Designing a nanobody against an NTF2 fold immunity protein

The target is an NTF2 fold immunity protein from Bacteroidota, or possibly one domain of it.

Target sequence: MSKKETLVNPNPEIDGYISNAETAIKIAEAVWLPIYGEGIYNKKPFKAELKDSIWVVEGTVSPDKLGGAPYLRIQKKDGKILEVTHFQ

The binder is a 118-residue nanobody, numbered sequentially along its chain.

Starting sequence: QVQLQESGGGLVQPGGSLRLSCIASGRIDDSYVLGWFRQVPGKERTFVSGIFWRNGITYYVNSVKGRFTISRDRAKNTVYLQMNSLKPEDTAVYYCAANNEDTDTQYWGQGTQVTVSS

Structure prediction before any mutation:
Amino acid sequence: MSKKETLVNPNPEIDGYISNAETAIKIAEAVWLPIYGEGIYNKKPFKAELKDSIWVVEGTVSPDKLGGAPYLRIQKKDGKILEVTHFQ
Amino acid sequence: QVQLQESGGGLVQPGGSLRLSCIASGRIDDSYVLGWFRQVPGKERTFVSGIFWRNGITYYVNSVKGRFTISRDRAKNTVYLQMNSLKPEDTAVYYCAANNEDTDTQYWGQGTQVTVSS
Repeated sequence: MSKKETLVNPNPEIDGYISNAETAIKIAEAVWLPIYGEGIYNKKPFKAELKDSIWVVEGTVSPDKLGGAPYLRIQKKDGKILEVTHFQ
Repeated sequence: QVQLQESGGGLVQPGGSLRLSCIASGRIDDSYVLGWFRQVPGKERTFVSGIFWRNGITYYVNSVKGRFTISRDRAKNTVYLQMNSLKPEDTAVYYCAANNEDTDTQYWGQGTQVTVSS
């Protein structure tokens, strides 16, 4: 079983409910969309990095354009949102 | 099409304040982000601050956080930049910009000079 195993979360109480980067990105999109609008999709690619059990999810900045890029920090274990902001 | 007209630039001493205004002509709806860039002669235009027209959420380049405040008046189609605690490094031509996030199209104003000097 290849990369699809990262979508299966058999032990969420041990591994956390947000077990992979794809899940973290989907949650970030859901949080960002009502705040920033569909313009977030001009800010792809989205990437997620796990640091100390915190997913850091961000879009890509176009430095000559307004809108910046969306940013989110979320706890891997239980989905507690630690920070939602926009950067340039 | 959107046209932007800046005003409020001028000469101010370090530690002083200025307020820039930018009036948009044409329709500004909730698909827009408005904001400010600045340019020092011989260098690229760089981002200063932006505001989402839909909900008024703001964001800033780190060097101006806590000193500059962007705001908008939806009724007047106007965005403002309140610049406090000005430093010589803030000297630049300030350009208003408006980006339609649905079409990814950005419009520019003509610029207003801000000079921070003793």

The site on the target spans a helical stretch from P34 to about N42, a loop from P63 to G68, strand residues H86 and F87, and the terminal Q88. Each variant is made from the best design so far, the incumbent, and compared with it. Changes are always in the binder. All structures and outcomes here are a model's predictions, with nothing measured in a laboratory.

1. Q: Y59 in CDR2 hydrogen-bonds to the backbone of target G67 and G68 and rests against G67 and H86. What does Y59S do? A: Predicted binding is reduced, so the starting design remains the incumbent. Serine only grazes target H86, F87 and Q88, and is probably too short to fill the space tyrosine leaves.

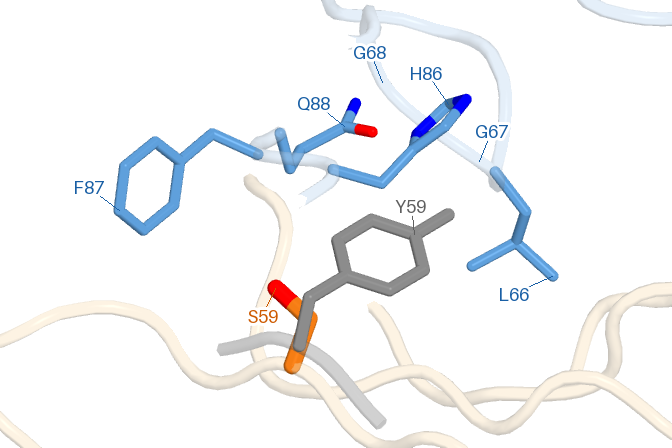
Y59S beside target G67, G68 and H86, with the old side chain gray, the new one orange and target residues blue. These views use one predicted model apiece and draw its polar contacts as dashes; the text counts only contacts that most of the models share.

2. Q: In CDR2, F52 lies against target Y36, G67 and H86, while N55 hydrogen-bonds to the target's I35 backbone. How do F52L and N55M fare together? A: The variant is expected to be a weaker binder and is dropped. Leucine skims target Y36 and H86, and methionine cannot make asparagine's side-chain hydrogen bond. Either loss could be responsible.

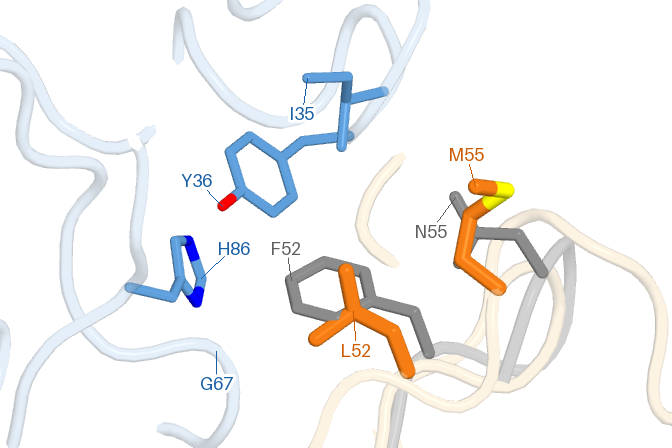
F52L and N55M with target I35, Y36, G67 and H86.

3. Q: In CDR3, N99 brushes target K65 and L66, and D104 holds K65 by a salt bridge and a backbone hydrogen bond. What follows from N99Q with D104E? A: The pair is predicted to be deleterious and is not kept. Q99 bonds to the target's L66 backbone, and E104 retains the salt bridge and meets target N42. However, the backbone bond to K65 disappears, as does binder A97's contact with L66. The longer side chains may disturb the fit.

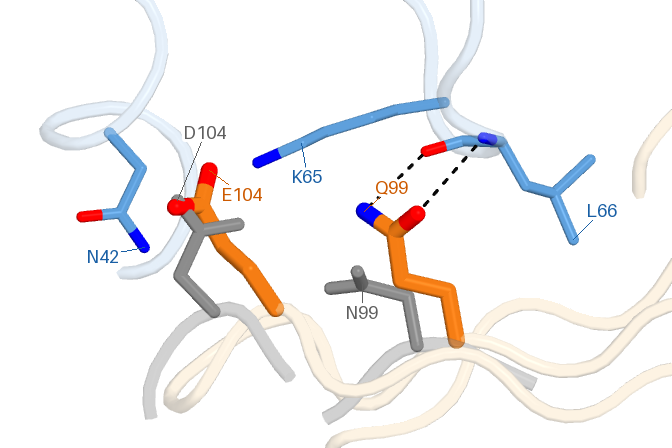
N99Q and D104E with target N42, K65 and L66.

4. Q: Q106 in CDR3 hydrogen-bonds to the backbone of target D64 and L66 and leans on K65. What is the effect of Q106L? A: Predicted binding is greatly reduced, and the incumbent stands. Leucine makes only glancing contact with those residues. Exposed backbone needs polar partners, so losing the glutamine amide is the likely cause.

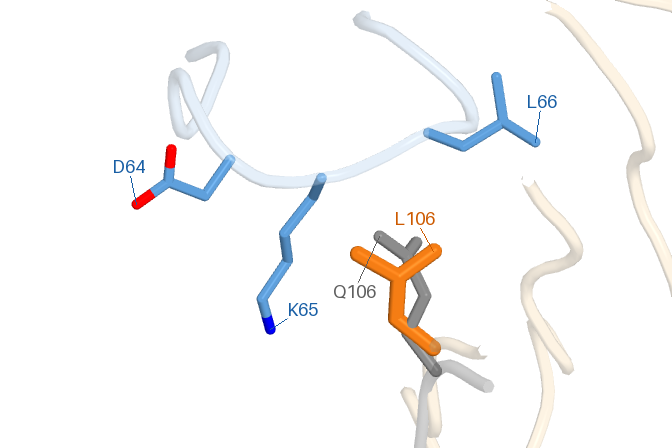
Q106L with target D64, K65 and L66.

5. Q: Binder Y59 bonds to the backbone of target G67 and G68, and binder Q106 to that of D64 and L66. What about Y59Q with Q106Y? A: This variant is far inferior by the score and is dropped. Q59 hydrogen-bonds to target G67 and H86. Y106 keeps a bond to L66 but none to D64, and binder D104 loses its backbone bond to target K65. A looser hold on the loop may explain the result, though neither change is isolated.

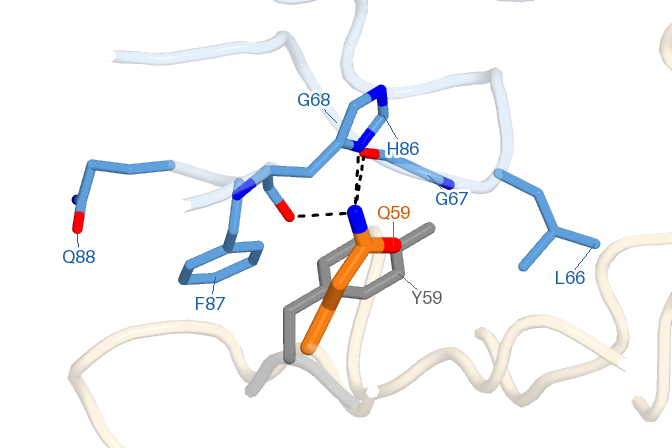
Y59Q with target G67, G68 and H86.

6. Q: Y59 contacts target G67, G68 and H86. E101 in CDR3 touches target G39, makes a backbone hydrogen bond with N42 and forms a salt bridge with K43. What do Y59L and E101G do together? A: Predicted binding is greatly improved, and both changes enter the incumbent. L59 sits against target G67 and H86, G101 keeps the bond to N42, and binder N99 settles onto target L66. Tyrosine's hydrogen bonds and the K43 salt bridge are gone, so the contacts do not readily explain the gain. Leucine may fit better, or glycine may let CDR3 relax.

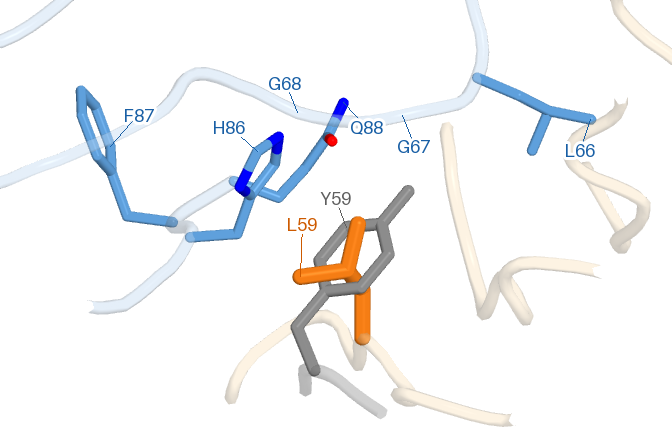
Y59L with target G67, G68 and H86.

7. Q: In CDR2, R54 lightly touches target I35, Y36 and G37, and I57 lies against Y36. How does R54S with I57Y compare? A: The combination is predicted to be very harmful and is discarded. S54 has no lasting contact, Y57 still meets target Y36, and binder N99 slips off target L66. Lost reach at 54 or added bulk at 57 could be the cause.

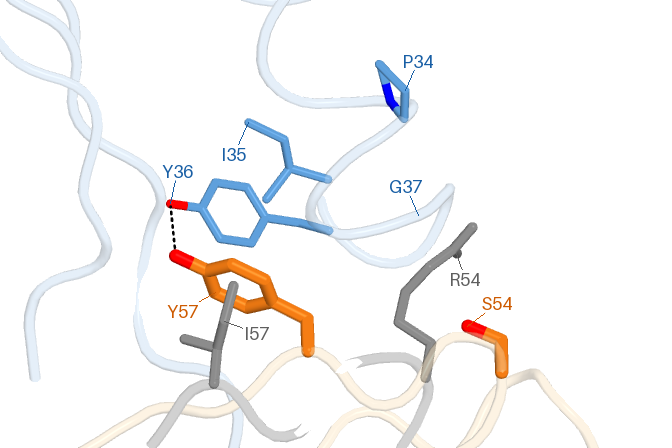
R54S and I57Y with target P34, I35, Y36 and G37.

8. Q: Binder R54 grazes target I35 to G37, and A98 in CDR3 grazes target L66. What comes of R54I with A98I? A: A weaker binder is expected, so the incumbent stays. I54 makes no consistent contact, and I98 is as marginal as alanine was. Arginine's long polar side chain may suit this helix, but such faint contacts explain little.

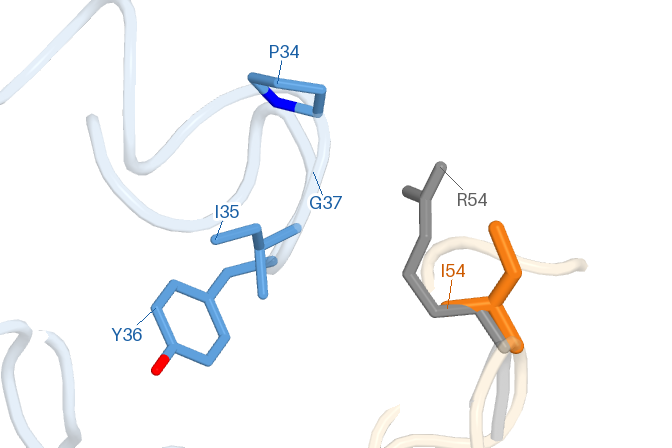
R54I with target P34, I35, Y36 and G37.

9. Q: The ring of binder F52 touches target Y36, G67 and H86. What does F52N do alone? A: It is predicted to be strongly deleterious and is not kept. N52 has no stable contact, and binder N55, I57 and L59 lose their holds on target I35, Y36 and G67, respectively. The aromatic ring appears to seat much of CDR2.

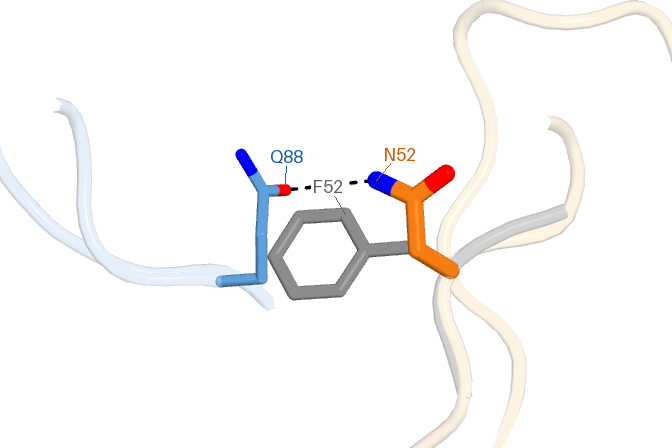
F52N with target Q88, the old binder laid onto the new pose.

10. Q: G50 in CDR2 has only a faint contact with target L66. What happens with G50E? A: Predicted binding is improved, and E50 joins the incumbent. The glutamate rests on target G67 and hydrogen-bonds to its backbone, as well as to H86 and Q88. Binder L59 trades target G67 for F87 and Q88. Glutamate probably fills a vacant space lined with polar partners.

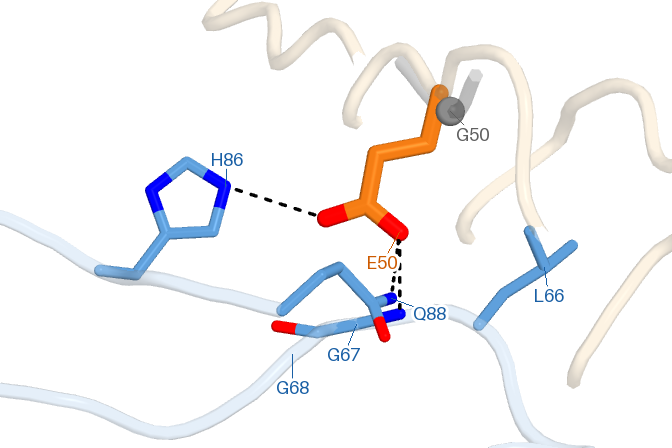
G50E with target G67, H86 and Q88.

11. Q: V33 in CDR1 sits against target L66 and G67, and binder I57 against target Y36. What is the result of V33W with I57T? A: The variant is expected to be a much weaker binder and is dropped. W33 additionally reaches target Y36 and H86, but T57 leaves Y36. Binder F52 loses target G67 and H86, and binder N55 loses its bond to target I35. Tryptophan may crowd out F52, although the smaller threonine could also contribute.

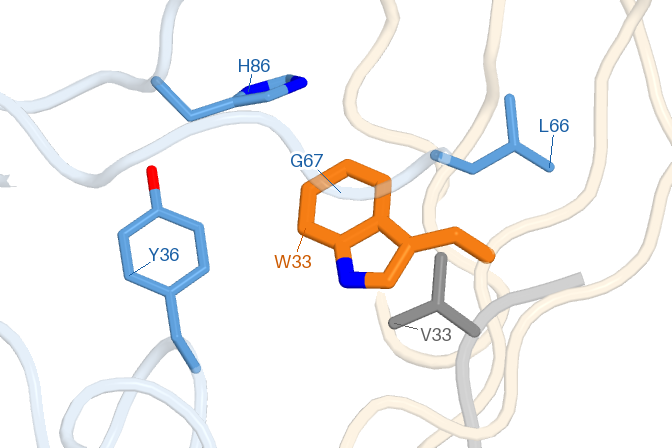
V33W with target Y36, L66, G67 and H86.

12. Q: Binder F52 spans target Y36, G67 and H86. Binder D104 now touches target N42 as well as holding K65. How do F52L and D104W fare? A: The variant is inferior by the score, leaving the incumbent in place. L52 retains only target Y36. W104 lies along target N42, K43 and K65 and keeps the backbone bond, but cannot form a salt bridge. Its extra surface apparently fails to offset the lost ring and charge.

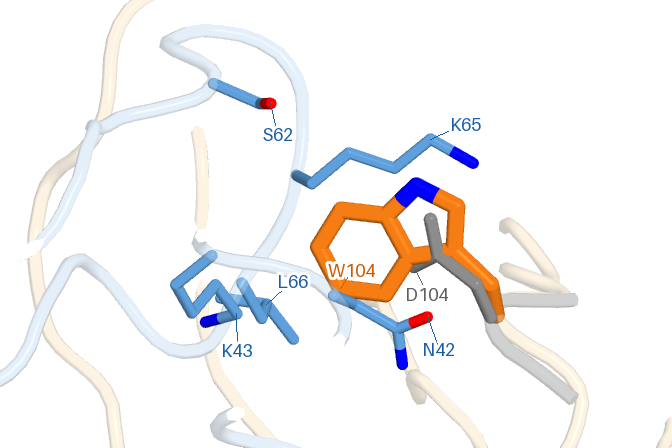
D104W with target N42, K43 and K65.

13. Q: Binder E50 bonds to target G67, H86 and Q88, and binder N99 rests on target L66. What do E50G and N99L do together? A: Predicted binding is sharply reduced, and neither change is kept. The model cannot place the binder reliably, so no new contacts can be read. Restoring glycine undoes the gain of variant 10. Since variant 6 had a defined pose with G50, the leucine at 99 probably adds harm of its own.

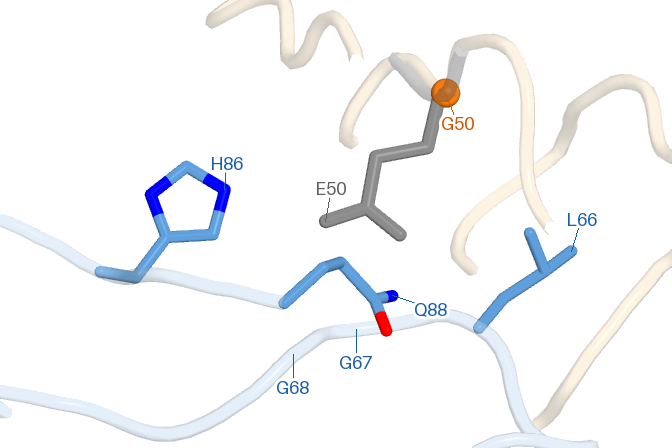
E50G with target G67, H86 and Q88, the variant laid onto the earlier design's pose.

14. Q: The binder's G35, in CDR1, just reaches target L66, while binder D104 engages target N42 and K65. What about G35Y with D104E? A: The pair is predicted to be highly deleterious and is discarded. No dependable binding pose emerges. E104 allowed a pose in variant 3, which casts suspicion on the bulky tyrosine without isolating it.

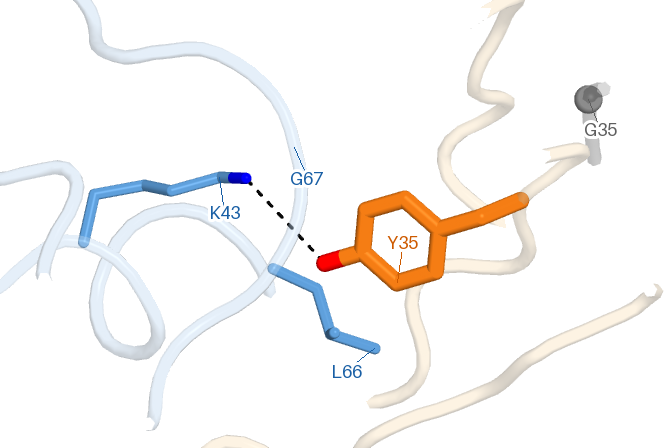
G35Y with target K43, L66 and G67.

15. Q: Binder N99 lies against target L66. What does N99D do? A: The change is predicted to be neutral, and the incumbent keeps N99. Aspartate preserves the L66 contact and adds a salt bridge to target K65. The bridge may add little because binder D104 already pairs with that lysine.

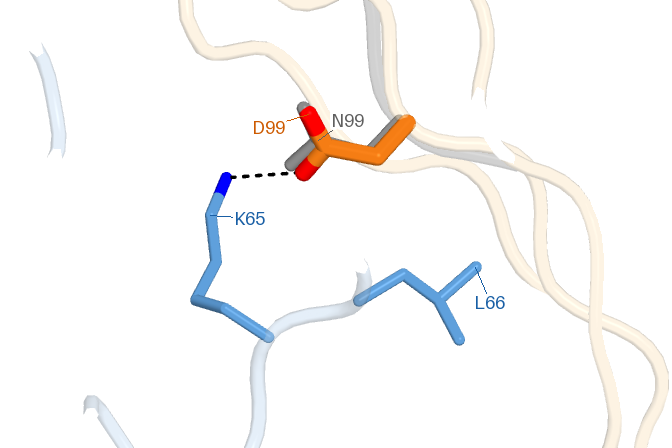
N99D with target K65 and L66.

16. Q: Binder L59 covers target H86, F87 and Q88. How does L59P compare? A: It is expected to give a far weaker binder and is dropped. Proline touches only target H86, and binder E50 loses its hydrogen bond to target Q88. Proline has less reach and no backbone NH, so it may also distort the binder's strand.

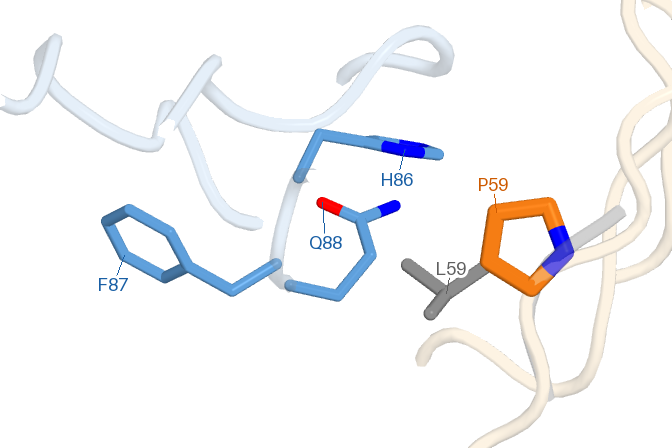
L59P with target H86, F87 and Q88.

17. Q: Binder G35 makes slight contact with target L66. What does G35M do alone? A: It is predicted to be very harmful, and the incumbent holds. The model finds no trustworthy arrangement of the complex. As with tyrosine, a large side chain here probably takes space that target L66 needs.

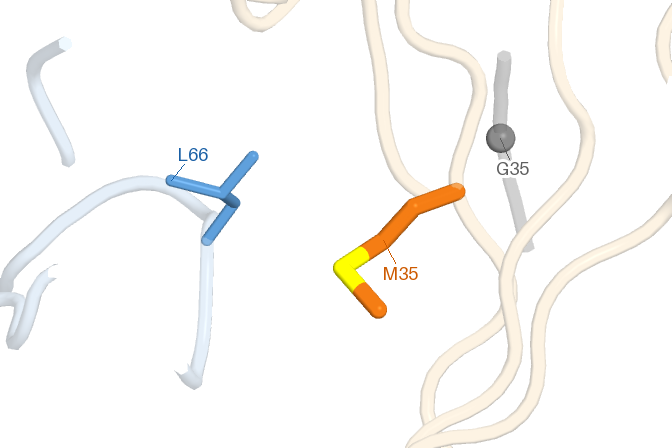
G35M with target L66.

The best design overall is variant 10, carrying G50E, Y59L and E101G. It has a confidently modelled interface and is predicted to bind far better than the starting design.

Final sequence: QVQLQESGGGLVQPGGSLRLSCIASGRIDDSYVLGWFRQVPGKERTFVSEIFWRNGITLYVNSVKGRFTISRDRAKNTVYLQMNSLKPEDTAVYYCAANNGDTDTQYWGQGTQVTVSS

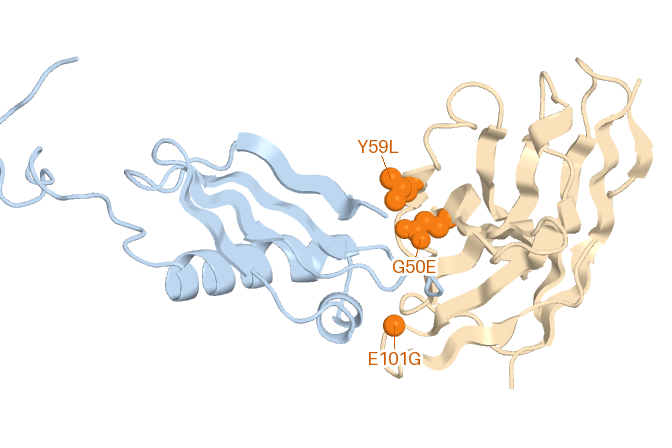
The final complex, with the target pale blue, the binder pale orange and side chains that differ from the start as orange spheres.

The predictions favor a binder that encloses target L66 and supplies polar partners to the surrounding loop. Binder V33, F37, F47, A97 and N99 gather around that leucine, and glycine at binder 35 appears to leave it room. The amide of binder Q106 bonds to the loop's backbone, and the short acid D104 pairs with target K65. Binder position 99 accepts asparagine or aspartate.

In CDR2, the predictions favor an aromatic ring at 52 across target Y36, G67 and H86, and glutamate at 50 to bond with G67, H86 and Q88. Binder L59 provides nonpolar packing on the target's last residues, though its benefit is seen only together with G101. Binder R54 and N55 bond to the backbone of target P34 and I35, and binder I57 rests on target Y36, but none of these is tested alone.

The predictions argue against large side chains at binder 35, asparagine at 52, serine or proline at 59, and leucine at 106 and probably at 99. Tryptophan at 33 or 104 is also suspect, though each appears only alongside another change. Added contacts or salt bridges do not by themselves ensure better predicted binding.